# Reading a nanobody interface, mutation by mutation

The target is an ABM domain-containing protein from Gammaproteobacteria: MGAMFTMIMVQSTFQLDPEKKDKVISLMKNMVRLCRQEHGCLSYEYYEGITDPYQVILLQEWENAECLQEHYQTDHMAIFLSKLGKYLDNPVSTRSYVSDETTTVDEHSSKQPTKETLKSGQTIH

The binder is a 119-residue nanobody, which starts as: QVQLVESGGGLVQPGGSLRLSCAASGRIDPYYIINWVRQPPGKGLEWVSGIYLVAGITTYADSVEGRFTIIRDNDKKMVYLQMTSLKTEDTAVYYCARTQLGFKELDYEGQGTQVTVSS

In silico complex, binder last:
Amino acid sequence: MGAMFTMIMVQSTFQLDPEKKDKVISLMKNMVRLCRQEHGCLSYEYYEGITDPYQVILLQEWENAECLQEHYQTDHMAIFLSKLGKYLDNPVSTRSYVSDETTTVDEHSSKQPTKETLKSGQTIH
Amino acid sequence: QVQLVESGGGLVQPGGSLRLSCAASGRIDPYYIINWVRQPPGKGLEWVSGIYLVAGITTYADSVEGRFTIIRDNDKKMVYLQMTSLKTEDTAVYYCARTQLGFKELDYEGQGTQVTVSS
Repeated sequence: MGAMFTMIMVQSTFQLDPEKKDKVISLMKNMVRLCRQEHGCLSYEYYEGITDPYQVILLQEWENAECLQEHYQTDHMAIFLSKLGKYLDNPVSTRSYVSDETTTVDEHSSKQPTKETLKSGQTIH
Repeated sequence: QVQLVESGGGLVQPGGSLRLSCAASGRIDPYYIINWVRQPPGKGLEWVSGIYLVAGITTYADSVEGRFTIIRDNDKKMVYLQMTSLKTEDTAVYYCARTQLGFKELDYEGQGTQVTVSS
């Protein structure tokens, strides 16, 4: 694991068509297996919504921006994208976050609802 | 909000080459696709080529495959369309447009760049 100060978390939200969900989940399961073996992948998993099982959220964590960029250039990412387009009818919403390691003891006692968006261009590689 | 600005058009002879440029700044999103579309004189828009902004996967219309190459330059935040073996039928206003995987609408805001292939 790289330093906490450079870790990147990426969240993607998919709204799946009920008729195509099984096909998409199959592609997603394969991605989980392959992505977890990549250098710098700290975590990679898909989650279904409790109140909407057709909403699926991908949460992934990468050691740094370079590792995330390498992930985007893999063959399995290319294959996933080429196949996924056949089964999606809704846009995918993606957010990226970088870790903030200036945390103090006060952070444990408070919420920080301040920043939900990466600054454009630099942290999304 | 991503701004798309095209440039690089001009007048060339048949068989010639030309490279169009699209400045494409914005968030890295693996599902964004940057496209070139064109509008020949008196006709509607025709899709030409697309590239996944992050993954670099390219696609081409049958009419341009083998002659045109779409290229991404991450350092300069640019997308290019390298055109070779140009034909008079390639004459059109070319636009750079954004789409997202699974979404059919092309989003373009630029004025386009004119390509004229004529003897």

The site combines helices, strands and a loop of the target. The helices offer Tyr72, Gln73, Met77, Ala78, Leu81, Leu84 and Gly85, the strands add Phe14 and Thr94, and the loop runs from Leu88 to Val92. Numbering is sequential along each chain and follows no antibody scheme.

Every structure and outcome here comes from computation, and none from measurement. Each step is compared with the parent sequence, the best design up to that point.

## Step 1: P30W and G102V

Good or bad for binding: P30W with G102V?

Prediction: Very bad. In the parent sequence, binder Pro30 rests against target Tyr72 and Met77, while binder Gly102 grazes the target loop at Leu88, Asp89 and Asn90. The variant cannot be placed reliably on the target. Both mutations add bulk, so crowding is plausible, but neither can be blamed alone. The pair is dropped.

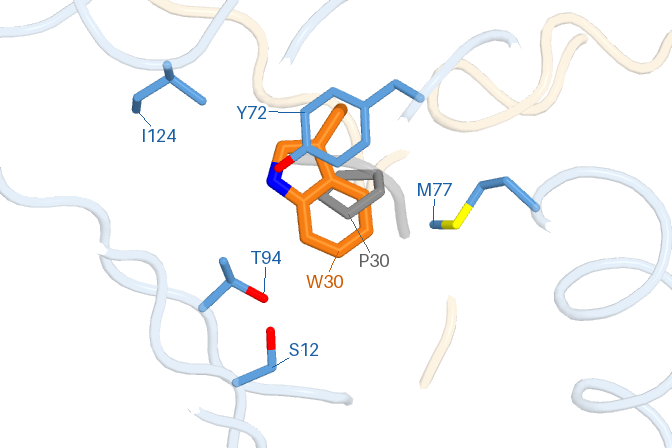
P30W laid onto the parent pose near target Tyr72 and Met77, with the old side chain gray, the new one orange and target residues blue. The close-ups each come from a single predicted structure, whose polar contacts are dashed; the text goes by what most predictions agree on, which may be fewer bonds.

## Step 2: Y31G

In which direction does Y31G push binding?

Prediction: Sharply downward. Binder Tyr31 touches target Phe14, Leu81 and Val92, so one ring spans strand, helix and loop. Glycine has no side chain to cover that hydrophobic patch, which probably explains why no convincing complex emerges. Tyrosine stays.

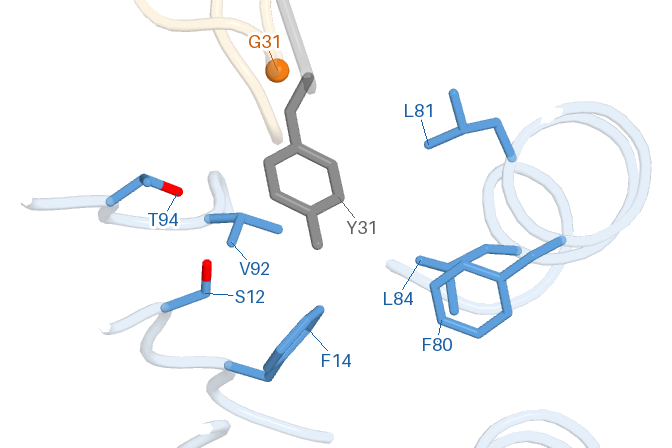
Y31G laid onto the parent pose, with target Phe14, Leu81 and Val92.

## Step 3: P30L and A55G

Does P30L with A55G improve binding, or is it a liability?

Prediction: It's a serious liability. Leucine replaces the binder's compact proline beside target Tyr72 and Met77. Glycine removes the methyl group of binder Ala55, a residue that only brushes target Tyr72, Gln73 and Leu81. Both changes may loosen the backbone, but there is no dependable pose to check this against. Neither is kept.

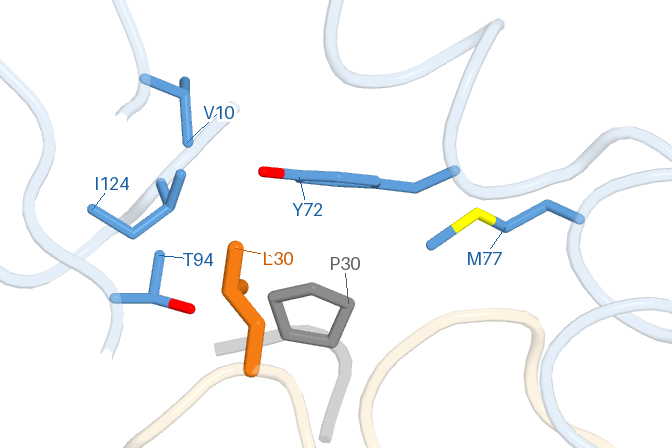
P30L beside target Tyr72, Met77 and Thr94.

## Step 4: R27Y

Is R27Y harmful or helpful?

Prediction: Neither, apparently. Binder Arg27 hardly reaches target Ile124, and tyrosine finds no lasting contact. Although the pose shifts, the position seems too peripheral for its charge to matter much. The parent sequence keeps arginine.

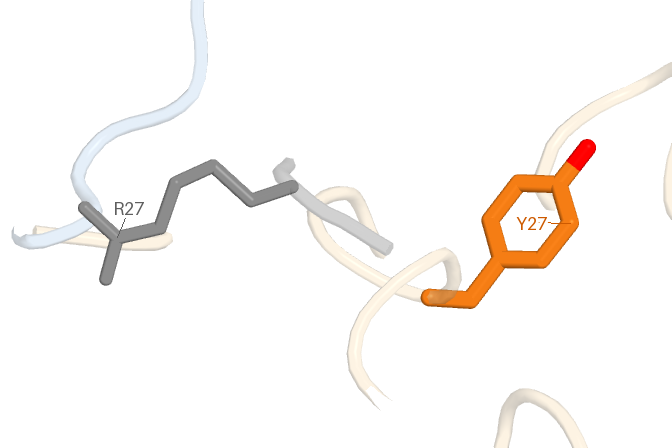
R27Y with the old binder laid onto the new pose and no target residue close enough to draw.

## Step 5: I57N

Could I57N give the binder a tighter hold on the target?

Prediction: Yes, a tighter hold. Binder Ile57 lies against target Ala78 and Leu81, whereas asparagine keeps only Ala78. A polar amide can hydrogen-bond where isoleucine's side chain cannot, but the change in packing does not itself explain the gain. I57N enters the parent sequence.

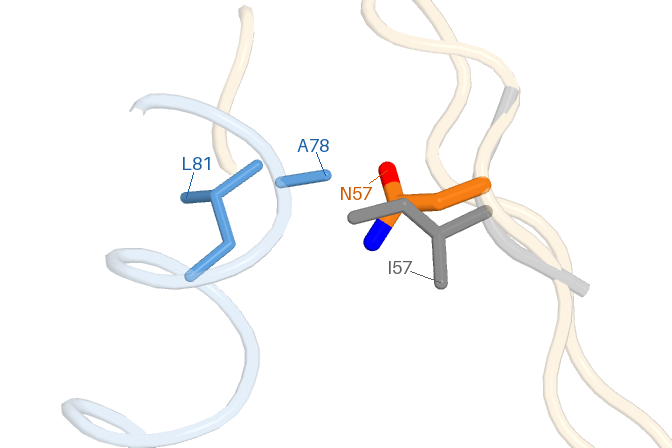
I57N with target Ala78 and Leu81.

## Step 6: Y31V

Is Y31V good or bad for binding?

Prediction: Bad, by a wide margin. Valine is hydrophobic, yet the variant has no trustworthy pose. Its short, branched side chain presumably cannot bridge target Phe14, Leu81 and Val92 as the binder's tyrosine does. The mutation is set aside.

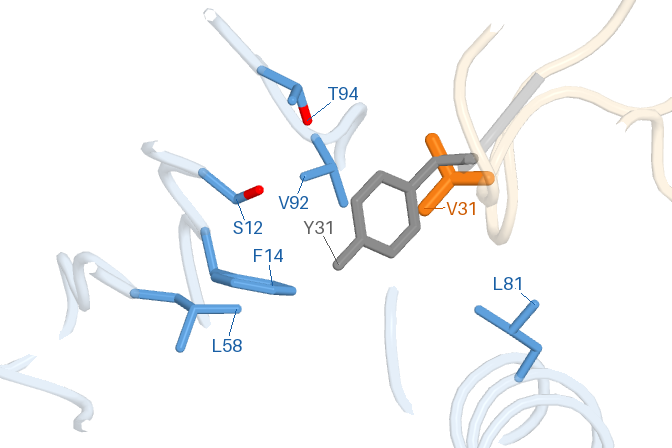
Y31V among target Phe14, Leu58, Leu81 and Val92.

## Step 7: A55V and D107E

In which direction do A55V and D107E together push binding?

Prediction: Upward. Where binder Ala55 only skims the surface, Val55 settles against target Met77 and Leu81, its two extra methyl groups suiting these nonpolar neighbours. Binder position 107 has no stable contact as aspartate or glutamate. The contacts make valine the likelier contributor, though neither mutation is tested alone. Both are carried forward.

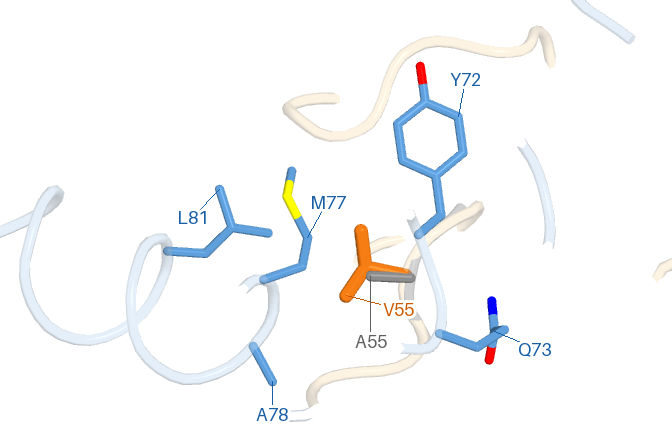
A55V with target Tyr72, Met77 and Leu81.

## Step 8: G102D

Does G102D improve binding, or is it a liability?

Prediction: It's a major liability. In the current parent sequence, binder Gly102 shares a backbone-to-backbone hydrogen bond with target Asn90. With aspartate, no reliable pose is found. Such a close approach may leave little room for a side chain, or may need backbone angles that glycine adopts most easily. Glycine remains.

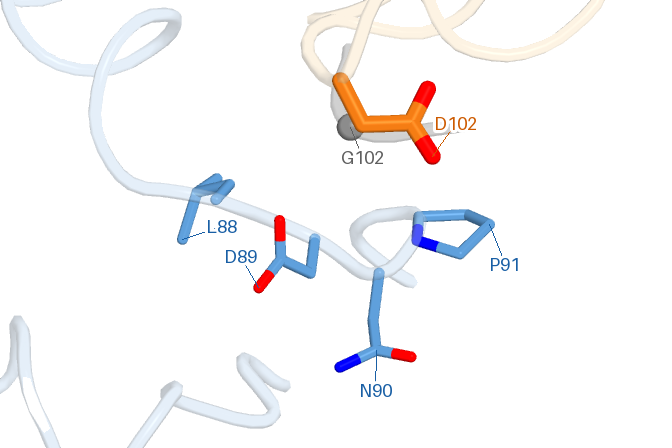
G102D beside target Leu88, Asp89, Asn90 and Pro91.

## Step 9: P30I and L101F

Is the pairing of P30I and L101F harmful or helpful?

Prediction: Very harmful, apparently. Binder Leu101 nestles against target Leu84, Gly85 and Leu88, and its backbone hydrogen-bonds to that of target Val92. A rigid phenyl ring may fit poorly there, while isoleucine could disturb the binder's fit against target Tyr72 and Met77. The variant's placement is too uncertain to separate these ideas, and both mutations are discarded.

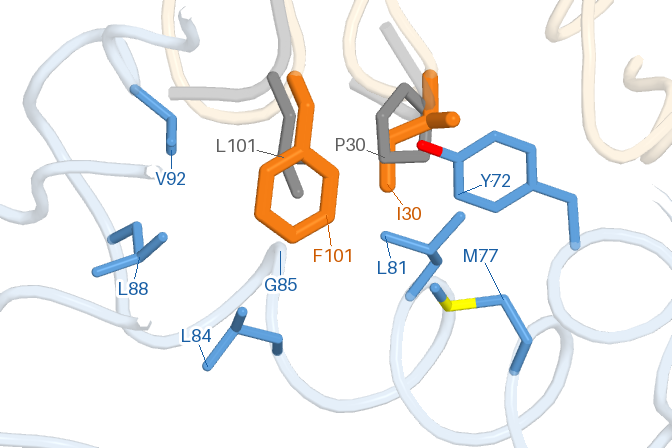
L101F and P30I with target Tyr72, Met77, Leu84, Gly85 and Leu88.

## Step 10: F103S

Could F103S tighten the binder's hold?

Prediction: Yes, it tightens. Binder Phe103 leans on target Pro91, while serine makes only glancing contact with target Asn90 and Pro91. Less packing does not account for a better result. Perhaps the smaller residue lets the neighbouring binder backbone sit more comfortably. F103S joins the parent sequence.

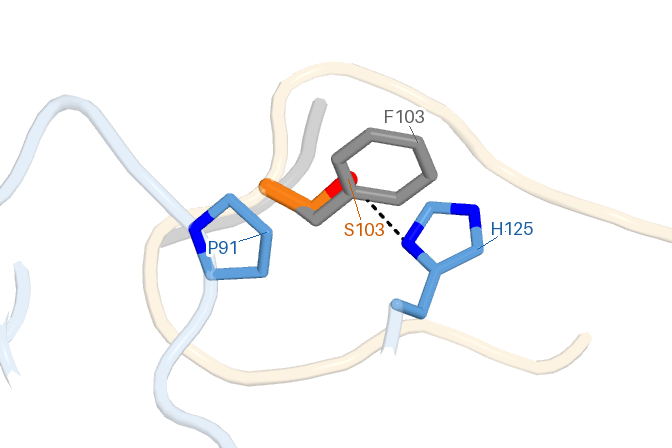
F103S with target Pro91 and His125.

## Step 11: Y31L

Good or bad for binding: Y31L?

Prediction: Very bad. Leucine still reaches target Leu81 and Val92 but misses Phe14, and the binder shifts. Binder Pro30 and Val55 both lose target Met77, and binder Asn57 loses a hydrogen bond it makes in the parent to the backbone of target Ala78. New packing of binder Pro30 on target Thr94, and of binder Leu101 on target Val92, does not compensate. Taken with glycine and valine, this suggests that the position needs the reach of an aromatic ring. Tyrosine is retained.

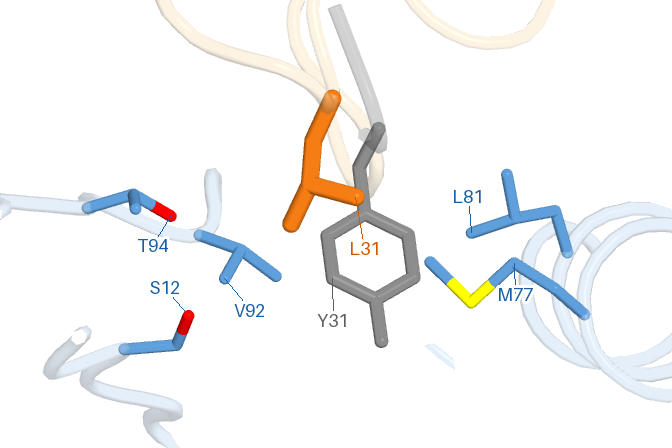
Y31L with the old binder laid onto the new pose, near target Met77, Leu81 and Val92.

## Step 12: N57F

Which way does N57F push binding?

Prediction: Nowhere; it stays about level. Binder Asn57 touches target Ala78 and hydrogen-bonds to its backbone. Phenylalanine instead lies against target Ser82 in a shifted pose. One interaction may offset the other, so polarity does not look essential here. Asparagine stays in the parent sequence.

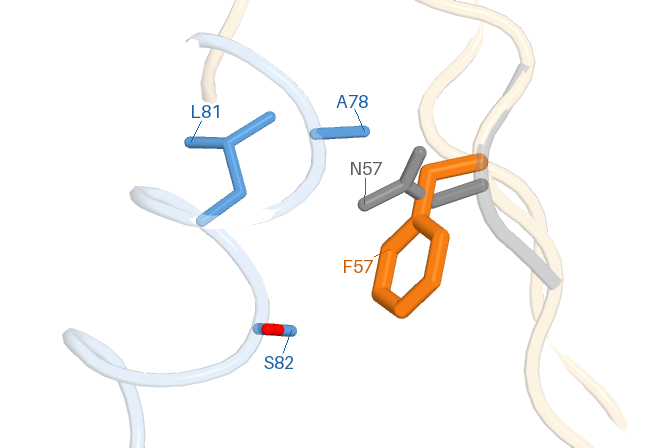
N57F with target Ala78, Leu81 and Ser82.

## Step 13: E107N

Does E107N improve binding, or is it a liability?

Prediction: Neither; it's neutral. Binder residue 107 makes no persistent contact with the target before or after, which probably explains why removing its negative charge matters little. Glutamate is kept.

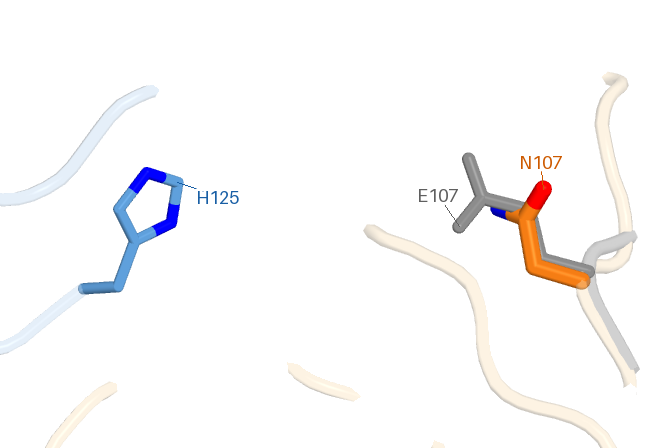
E107N with target His125.

## Step 14: P30F

Is P30F harmful or helpful?

Prediction: Strongly harmful, apparently. Phenylalanine meets target Tyr72 and Met77, as proline does, but contacts change elsewhere. Binder Tyr31 trades target Phe14 for Thr94, binder Val55 trades target Met77 for Tyr72, and binder Leu101 loses target Gly85. Proline's small, rigid ring seems to help position the rest of the interface, so keeping the same local partners is not enough. The mutation is dropped.

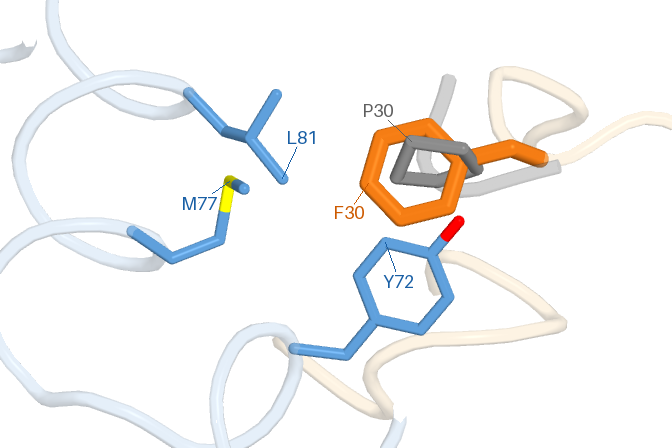
P30F with target Tyr72, Met77 and Leu81.

## Step 15: V55L and G102W

Could V55L with G102W give a tighter hold on the target?

Prediction: No, a much looser one. In the parent sequence, binder Val55 fits against target Met77 and Leu81, and binder Gly102 bonds to the backbone of target Asn90. Enlarging both leaves no credible pose. Tryptophan is a natural suspect, since G102D alone fares so poorly, but leucine's share is unknown. Neither is adopted.

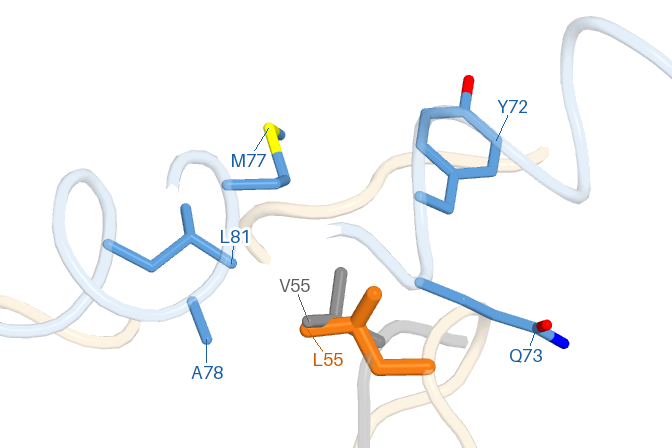
V55L with target Tyr72, Met77 and Leu81.

## Step 16: D29Q

Is D29Q good or bad for binding?

Prediction: Decidedly bad, with a large loss. Binder Asp29 scarcely meets target Thr94, and the longer, neutral glutamine makes fuller contact with it. However, the pose moves, and binder Gln100 loses its hydrogen bond to the backbone of target Val92. The local gain may come at the cost of alignment along the target loop. Aspartate stays.

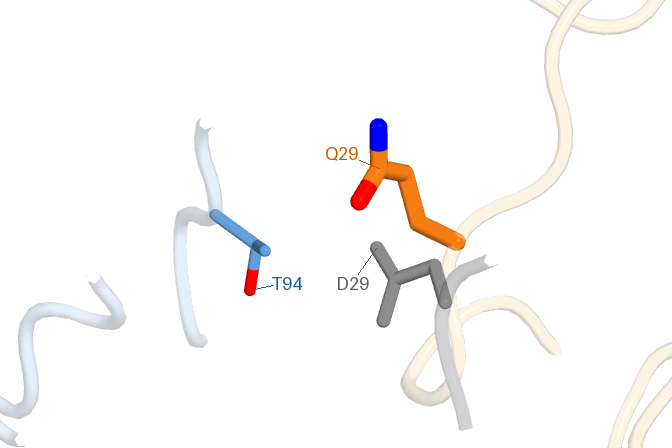
D29Q with the old binder laid onto the new pose, beside target Thr94.

## Step 17: P30G and Y52E

In which direction do P30G and Y52E push binding?

Prediction: Steeply downward. Glycine removes the binder's proline ring from target Tyr72 and Met77, and glutamate puts a charge where binder Tyr52 covers hydrophobic target Leu81. Either could be costly, and the variant has no well-defined pose to help decide between them. The parent sequence is unchanged.

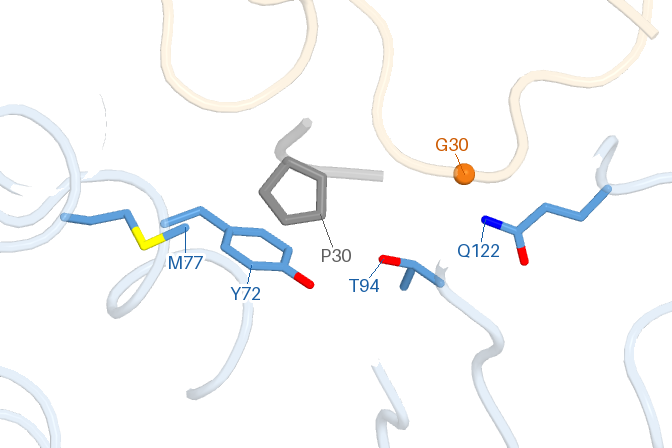
P30G laid onto the parent pose, with target Tyr72, Met77 and Thr94.

## The resulting design

The best design carries A55V, I57N, F103S and D107E: QVQLVESGGGLVQPGGSLRLSCAASGRIDPYYIINWVRQPPGKGLEWVSGIYLVVGNTTYADSVEGRFTIIRDNDKKMVYLQMTSLKTEDTAVYYCARTQLGSKELEYEGQGTQVTVSS

It ranks far above the starting sequence in predicted binding, and its interface is modelled with moderate confidence.

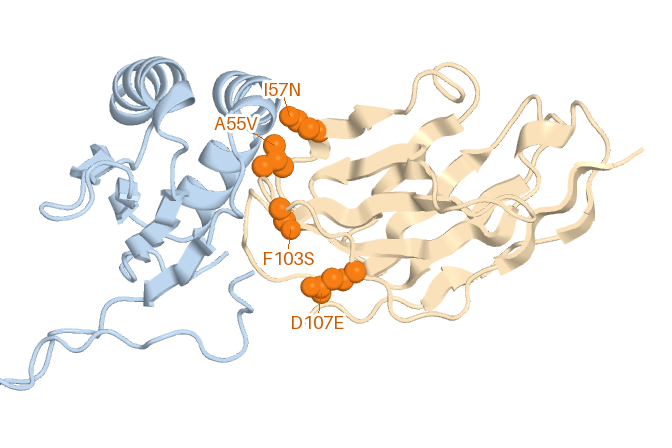
The whole final complex, with the target pale blue, the binder pale orange and side chains that differ from the start as orange spheres.

## What does this target want from a binder?

On the target's hydrophobic face, the predictions favor side chains of particular shapes. Binder position 31 does best as tyrosine, spanning target Phe14, Leu81 and Val92, and position 30 as compact proline against target Tyr72 and Met77. Binder Val55, introduced alongside Glu107, covers target Met77 and Leu81. Binder Tyr52 also meets Leu81, while binder Val54 touches target Tyr72 and hydrogen-bonds through its backbone to target Gln73, though none of these three is tested alone.

Along the target loop, the favored design relies on backbone hydrogen bonds, from binder Gln100 and Leu101 to target Val92 and from binder Gly102 to target Asn90. The leucine adds nonpolar packing, and serine is preferred to phenylalanine at binder position 103. There is more freedom at binder position 57, where asparagine beats isoleucine and phenylalanine roughly matches asparagine, and at the peripheral positions 27 and 107.

The predictions argue against shrinking binder Tyr31, replacing Pro30, giving Gly102 a side chain or changing Asp29 to glutamine. They favor judging each new contact by what it does to the rest of the interface.